# Mutating a minibinder against an Asgard GcvH

The starting design is a 90-residue minibinder that lays its third helix along the target, the glycine cleavage system protein GcvH from the Asgard group. All structures and outcomes here are predicted; none is measured.

Target sequence: MTEEIVIKDKYVIKKEPFKYTKTHEWLLEQEDGTWLYGITGYAATELGELAFVEFPEVGDTFEAEESMGVIEALKTVSDYYAPFDCEVVEIHEELEDDANIIHEDCYGEGWMLKVKPTNGTDTLITAEEYAEIVKKEIEH

Starting design: REYDVDEYGDDPELQELARQANALGREAAAFKEGFLGPEGLAEAERRLGSEELMYAYRKEARAIRTPMMRKVIAVMVQIEQLKERRAAQQ

Co-folded model of the target and the binder:
Amino acid sequence: MTEEIVIKDKYVIKKEPFKYTKTHEWLLEQEDGTWLYGITGYAATELGELAFVEFPEVGDTFEAEESMGVIEALKTVSDYYAPFDCEVVEIHEELEDDANIIHEDCYGEGWMLKVKPTNGTDTLITAEEYAEIVKKEIEH
Amino acid sequence: REYDVDEYGDDPELQELARQANALGREAAAFKEGFLGPEGLAEAERRLGSEELMYAYRKEARAIRTPMMRKVIAVMVQIEQLKERRAAQQ
């Protein structure tokens, strides 16, 4: 059972083994050295109702902080970014048909991509570091 | 996502928009299933025969589907705007 940080009684941030980015993405290392990737509960809440996730293709490569695609919500469009230099090894194709899965279980069934690092993972931050980012955004 | 048209019972304008969104959504889903579902991918692989060509095939199929989904989104936005107008009239 993964411990959690909860902000304002509503924004859940999972602790180890989850890692984060400054741009509201979560990462979870798998046994084979690939990483599951999705957006945080805070990001999902701020986006509101989701309509469409634009995915890259399996085999696409990205540099850290490069946009990998967009999430189209009814009220806005948001890029989502490479967490580190990586190659896309899997996409969660069900989200193309039902992006609402992200709201139902963003840290589980709401995963978006599986990526393989190509130059380490030094860009990732802890749940505690990410929680401070969320607290600052909520306050101003 | 599919709307339940019957939820808009006495509102023919909302019902028509919901039908349009559902029809466009089904069209996009059928395109995805036809070209990116298991049988479509297997047929493309038999015809194309290389991972380089399969990569290009998958990228092209998704590029064709994206504007289909944006049409669905446009109707979904119209539904939300109309629902807001109806709520403001109450």

On the binder's helix 3, Tyr55, Arg58, Lys59 and Arg62 gather around target Glu57. Further along, Thr66 and Met69 rest on target Phe52, and Ile73 and Met76 reach target Ala51 and Leu74, respectively. Lys32, on helix 1, pairs with target Glu96 and Asp97.

Every mutation is in the binder. Each design is made from, and compared with, the parent sequence, meaning the best design so far.

## Lys59 to Phe and Arg65 to Met

Is this design predicted to bind more tightly or more loosely than the parent sequence?

Result: More loosely. On helix 3, Lys59 forms a salt bridge with target Asp60, while Arg65 pairs with target Asp97 and hydrogen-bonds to the target's Glu96 backbone. Their uncharged replacements only graze the surface, apparently offering little in return.

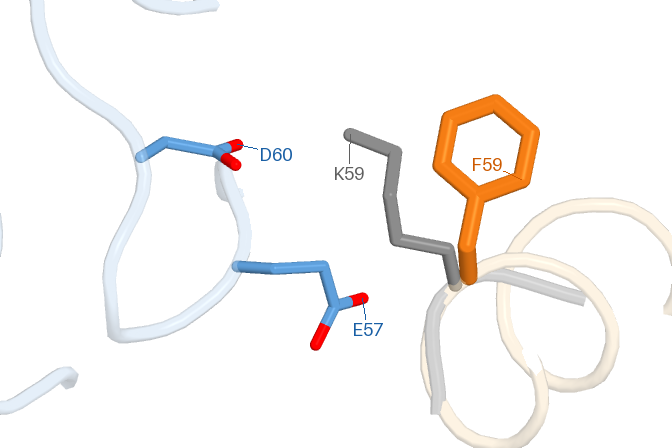
Lys59 to Phe near target Glu57 and Asp60, with the old side chain gray, the new one orange and target residues blue. In every panel, a dashed line is a polar contact in that particular model; only those that persist from model to model count as bonds in the text.

## Thr66 to Val and Ile73 to Val

Gain, loss or no change from these helix 3 mutations?

Result: A predicted gain, and this becomes the parent sequence. Val66 keeps threonine's contact with target Phe52 and adds target Glu54. Val73 stays on target Ala51 but leaves target Glu72. Nearby, Arg70 gains a salt bridge with target Glu54, and Met76 reaches target Ala51. The helix may sit more snugly, though neither valine can be credited alone.

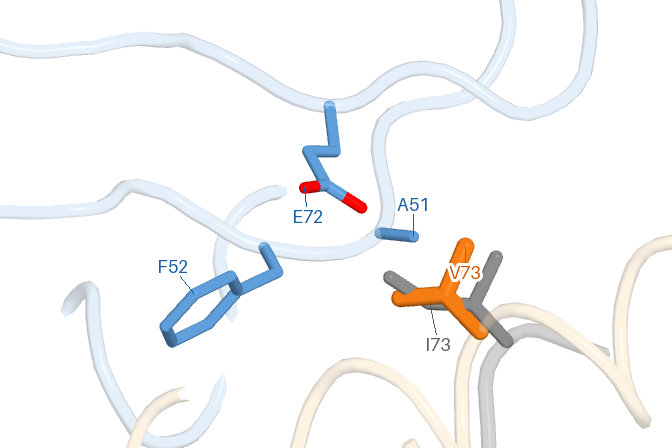
Ile73 to Val near target Ala51, Phe52 and Glu72.

## Tyr55 to Phe

Does this mutation help, hurt or make no difference?

Result: It hurts predicted binding. The ring, on helix 3, still lies against target Glu57 and Gly59, but without its hydroxyl it cannot hydrogen-bond to target Asp60. That bond probably accounts for the difference.

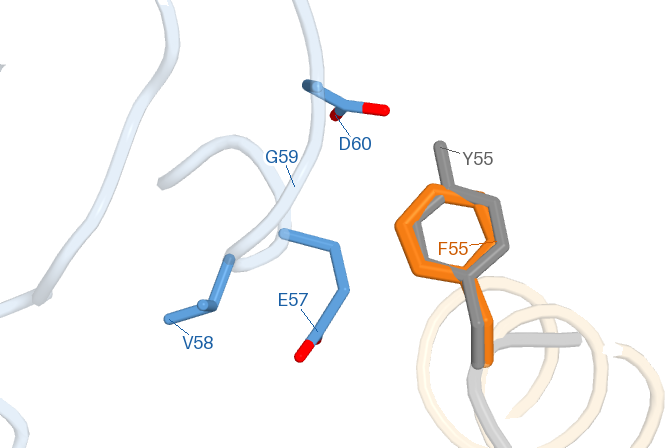
Tyr55 to Phe near target Glu57, Gly59 and Asp60.

## Arg1 to Met and Gln81 to Glu

Does this pair favor or disfavor binding?

Result: Neither, as modelled, so the parent sequence stays. Arg1, in the opening loop, gives up a seemingly dispensable salt bridge with target Glu49. Position 81, on helix 3, has no lasting target contact with either side chain.

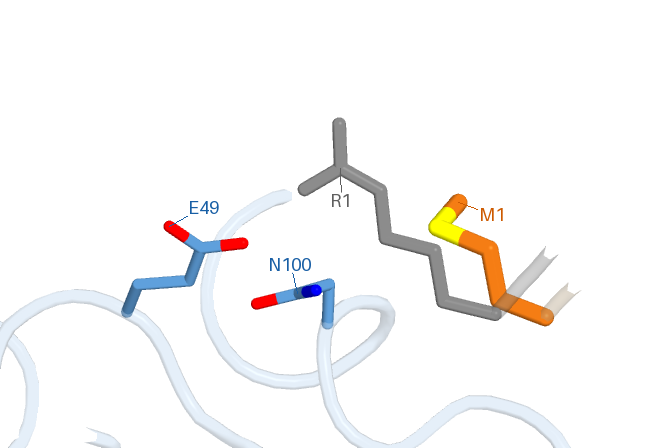
Arg1 to Met near target Glu49 and Asn100.

## Arg58 to Trp and Lys59 to His

For binding, is this design an upgrade or a downgrade?

Result: A predicted downgrade. Both new residues still touch target Glu57, and His59 hydrogen-bonds to target Asp60, but their predecessors' salt bridges to those acids disappear. Lys32 and Arg65 also lose hydrogen bonds to the target backbone. Largely neutral rings seem poor substitutes for positive charge here.

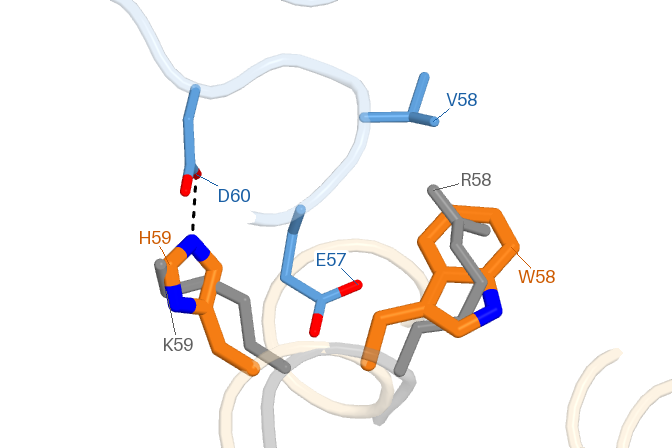
Arg58 to Trp and Lys59 to His near target Glu57, Val58 and Asp60.

## Lys32 to Ala and Arg62 to Leu

Should we expect a tighter or a looser binder?

Result: Far looser, by prediction. In the parent sequence, Lys32 pairs with target Glu96 and Asp97, and Arg62 with target Glu57 and Glu96. The new design cannot be placed reliably on the target, suggesting that one or both charges anchor it.

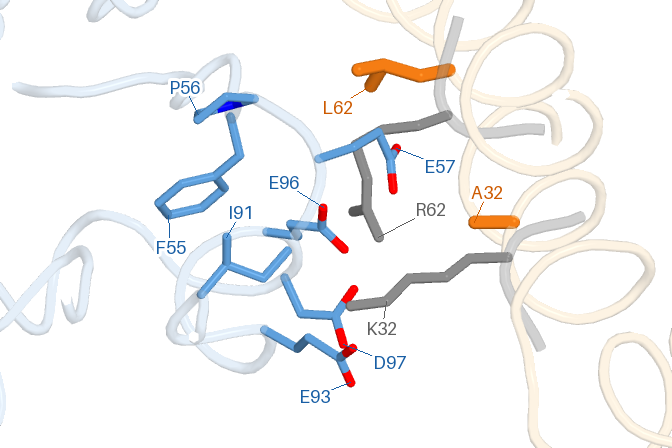
Lys32 to Ala and Arg62 to Leu near target Glu57, Glu93, Glu96 and Asp97.

## Lys32 to Phe

Does this mutation bring a gain, a loss or no change?

Result: A predicted loss. Phenylalanine still leans on target Glu96, but cannot reproduce lysine's salt bridges or its hydrogen bond to the target's Glu93 backbone. This acidic patch appears to need charge more than bulk.

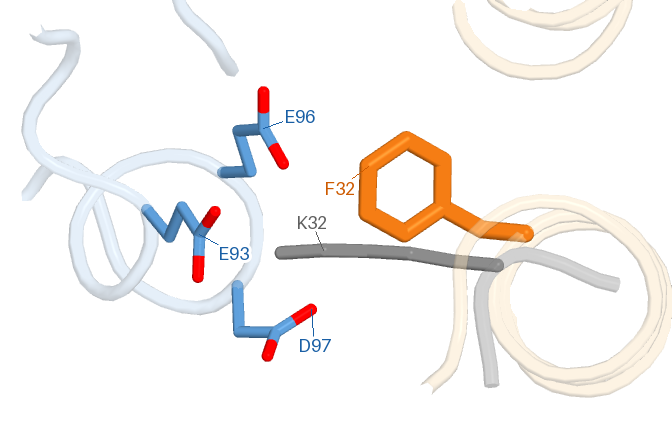
Lys32 to Phe near target Glu93, Glu96 and Asp97.

## Ala56 to Glu

How does this mutation rate: helpful, harmful or neutral?

Result: Neutral in the prediction, and it is not kept. Although position 56 neighbors Tyr55 on helix 3, neither alanine nor glutamate steadily engages the target, which may be why the charge is tolerated.

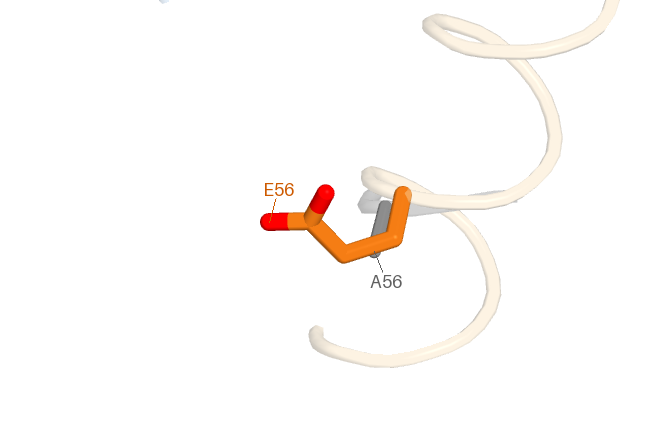
Ala56 to Glu, with no target residue close enough to draw.

## Arg62 to Glu and Val66 to Ile

Is binding favored or disfavored by these mutations?

Result: Disfavored, as computed. Glu62 puts a negative charge beside target Glu57 and Glu96, probably turning attraction into repulsion. Ile66 keeps contact with target Glu54 but loses target Phe52; its share of the cost is unknown.

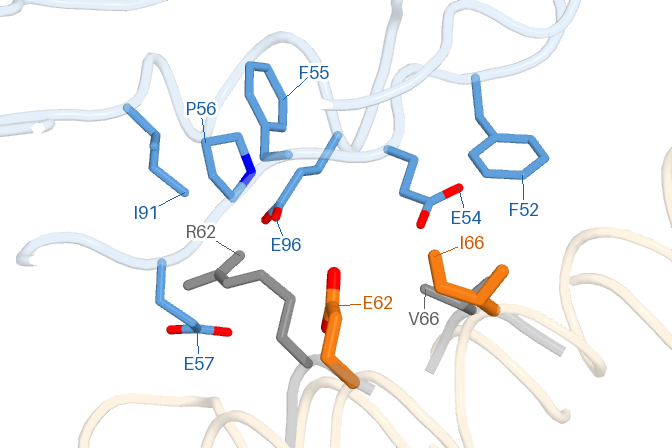
Arg62 to Glu and Val66 to Ile near target Phe52, Glu54, Glu57 and Glu96.

## Arg58 to Asp and Arg62 to Pro

Is this an upgrade or a downgrade on the parent sequence?

Result: A large predicted downgrade. Both arginines pair with target Glu57, and with them replaced no dependable binding arrangement emerges. Aspartate may repel that acid, while proline, lacking a backbone NH, may disrupt helix 3.

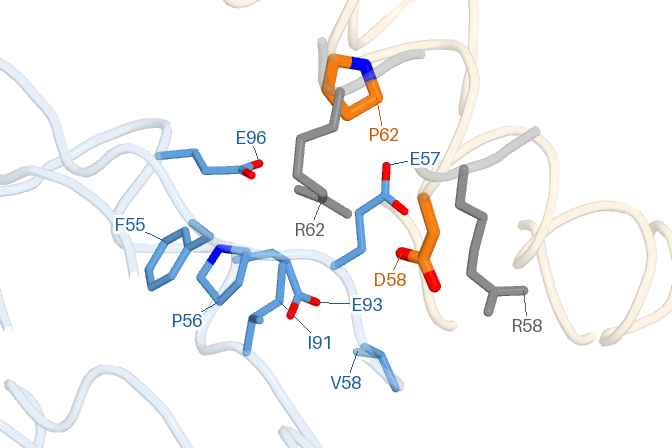
Arg58 to Asp and Arg62 to Pro near target Glu57, Glu93 and Glu96.

## Arg1 to Thr

Does this design bind more tightly or more loosely?

Result: Neither; predicted affinity is about the same, and the parent sequence stays. Threonine drops the salt bridge with target Glu49 and finds no stable partner, again suggesting that this loop contact matters little.

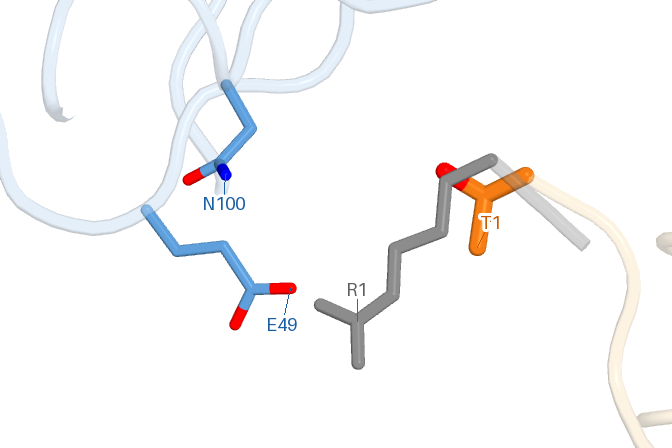
Arg1 to Thr near target Glu49 and Asn100.

## Glu7 to Lys and Pro67 to Glu

Gain, loss or no change from this pair?

Result: A predicted gain, and both mutations join the parent sequence. Neither loop position 7 nor helix 3 position 67 holds a target contact before or after, and Lys32 loses its hydrogen bond to the target's Glu93 backbone, so contacts do not explain it. Removing proline might steady the helix, or Lys7 might suit the target's overall negative charge.

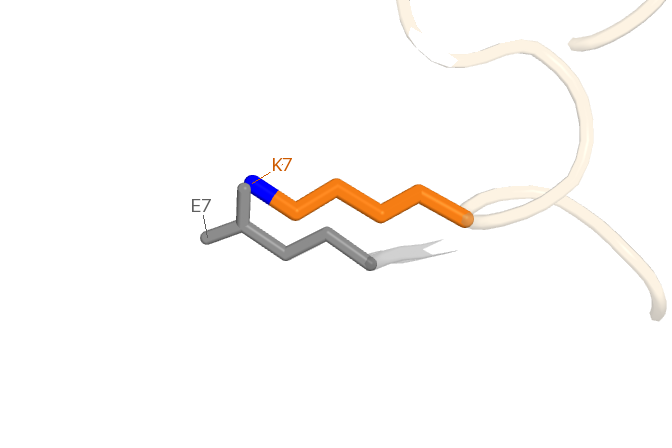
Glu7 to Lys, with no target residue close enough to draw.

## Lys32 to Glu and Tyr55 to Asn

Do these mutations help, hurt or leave binding unchanged?

Result: They hurt predicted binding badly. The binder's placement becomes uncertain. Glu32 would face target Glu96 and Asp97 with a like charge, and Asn55 lacks the ring that covers target Glu57 and Gly59. Either could contribute.

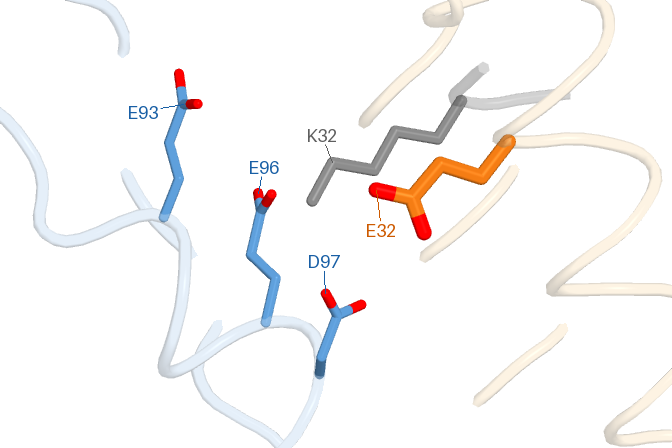
Lys32 to Glu near target Glu93, Glu96 and Asp97.

## Tyr55 to Ile and Arg70 to Ala

Does this combination favor or disfavor binding?

Result: It strongly disfavors modelled binding. Ile55 loses tyrosine's packing and its hydrogen bond to target Asp60. Ala70 loses arginine's salt bridges with target Glu54 and Glu72. Neither finds a steady new partner, so helix 3 probably loosens at well-separated points.

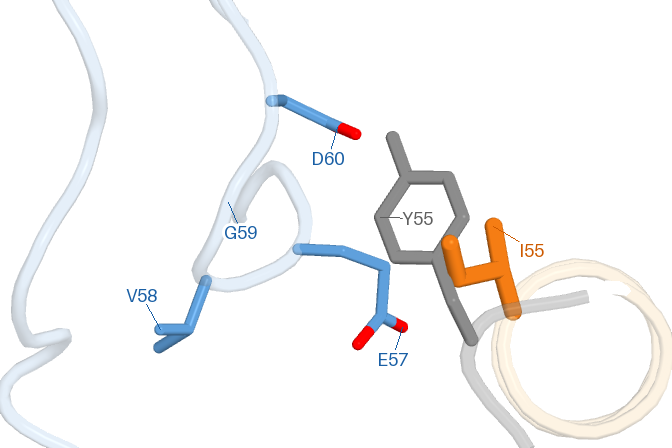
Tyr55 to Ile near target Glu57, Gly59 and Asp60.

## Arg65 to Phe

For binding, is this mutation an upgrade or a downgrade?

Result: A predicted upgrade, carried into the parent sequence. Arginine's salt bridges with target Glu96 and Asp97 give way to packing against target Phe52 and Glu96. Arg58 also gains a hydrogen bond to the target's Val58 backbone. Contact between aromatic rings plausibly outweighs the lost charge; the earlier Met65, tried alongside Phe59, makes no such contact with target Phe52.

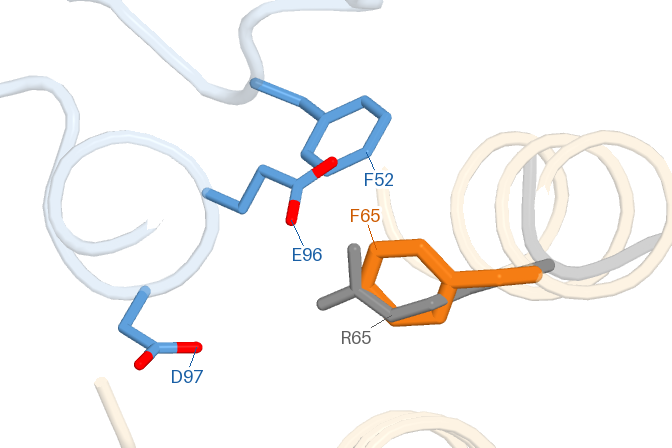
Arg65 to Phe near target Phe52, Glu96 and Asp97.

## Val73 to Ala

Is this a tighter or a looser binder than the parent sequence?

Result: Looser, by prediction. In the current parent sequence, Val73 sits against target Ala51 and Glu72. Alanine touches target Phe52 instead, and the binder's Phe65 loses contact with that ring. A methyl group may be too small to preserve the fit.

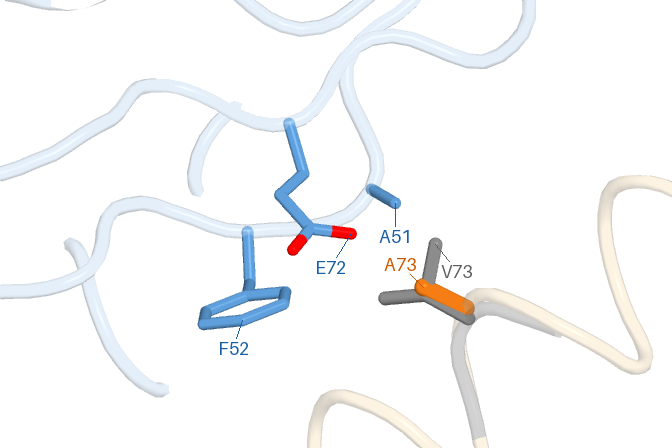
Val73 to Ala near target Ala51, Phe52 and Glu72.

## Arg1 to Met and Arg62 to Tyr

Do these mutations bring a gain, a loss or no change?

Result: A predicted loss. Tyr62 hydrogen-bonds to target Glu96 and the target's Phe55 backbone, but forfeits the salt bridges with target Glu57 and Glu96. Met1 loses Arg1's pairing, now with target Asp98. Since earlier changes at position 1 are neutral, position 62 is the likelier cause.

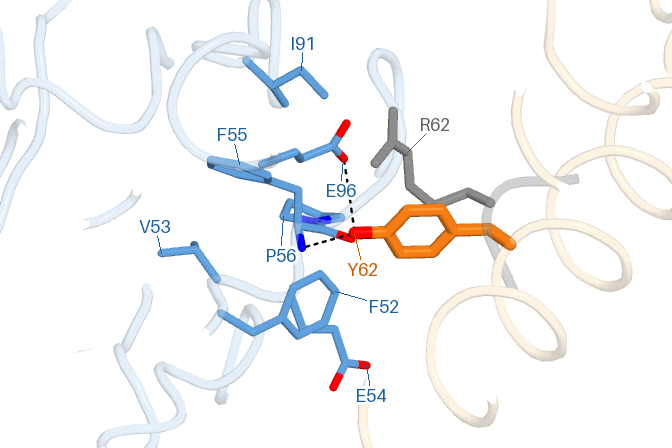
Arg62 to Tyr near target Phe52, Phe55 and Glu96.

## Lys59 to Arg and Phe65 to Arg

How does this pair rate: helpful, harmful or neutral?

Result: Very harmful to predicted binding. Arg59 preserves the salt bridge with target Asp60. Arg65 regains target Asp97 but leaves target Phe52, and Arg58 loses its packing on target Glu57 and its bond to target Val58. Undoing Phe65 probably explains part of the drop, though Arg59 may contribute despite keeping the charge.

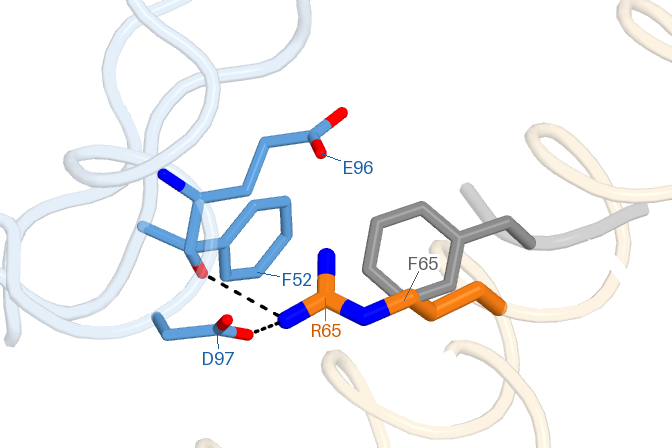
Phe65 to Arg near target Phe52, Glu96 and Asp97.

## Arg62 to Tyr and Met76 to Ile

Do these mutations favor or disfavor binding?

Result: They strongly disfavor it, as computed. Tyr62 again trades salt bridges for hydrogen bonds and packing. The shorter, branched Ile76 keeps target Leu74 but loses target Ala51, and Phe65 slips off target Glu96. The drop exceeds that of the other Tyr62 design, hinting that methionine's reach matters.

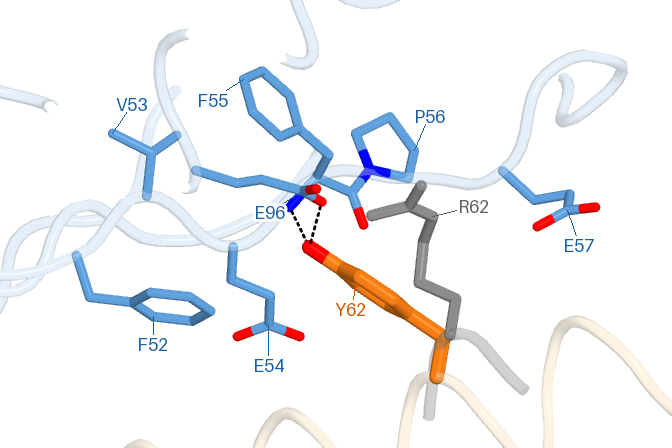
Arg62 to Tyr near target Phe55, Glu57 and Glu96.

## The design with Lys7, Phe65, Val66, Glu67 and Val73

The best design carries Glu7 to Lys, Arg65 to Phe, Thr66 to Val, Pro67 to Glu and Ile73 to Val. It is predicted to bind far better than the starting design, with a confidently modelled interface.

Final sequence: REYDVDKYGDDPELQELARQANALGREAAAFKEGFLGPEGLAEAERRLGSEELMYAYRKEARAIFVEMMRKVVAVMVQIEQLKERRAAQQ

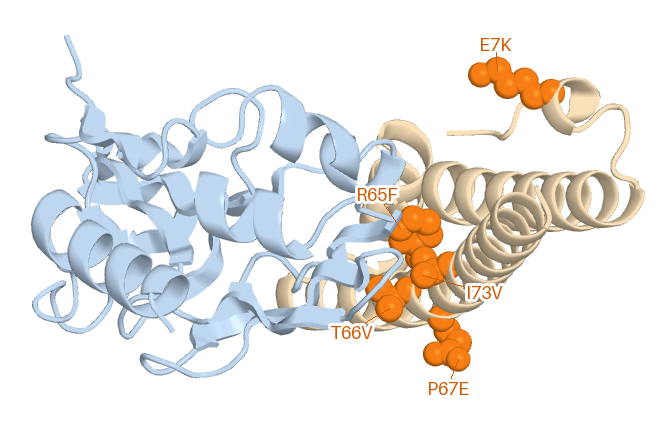
The whole final complex, with the target pale blue, the binder pale orange and side chains that differ from the start as orange spheres.

## What this target wants from a binder

The predictions favor positive side chains facing the target's acids: Lys32 at target Glu96 and Asp97, Arg58 and Lys59 at target Glu57 and Asp60, Arg62 between target Glu57 and Glu96, and Arg70 at target Glu54 and Glu72. Of these, only Lys32 is tested alone. At position 55 they favor tyrosine, whose hydroxyl reaches target Asp60.

Around target Ala51, Phe52 and Leu74, they favor a nonpolar binder face: aromatic Phe65, compact Val66 and Val73, and flexible Met76, alongside the untested Met69 and Val77. Lys7 and Glu67 are favored as a pair without steady target contact, while positions 1, 56 and 81 tolerate the changes tried.

The predictions argue against acidic or neutral replacements at binder positions 32, 58 and 62, against removing the hydroxyl at 55 or the ring at 65, and against shrinking 73 to alanine. Proline in helix 3 is probably best avoided too.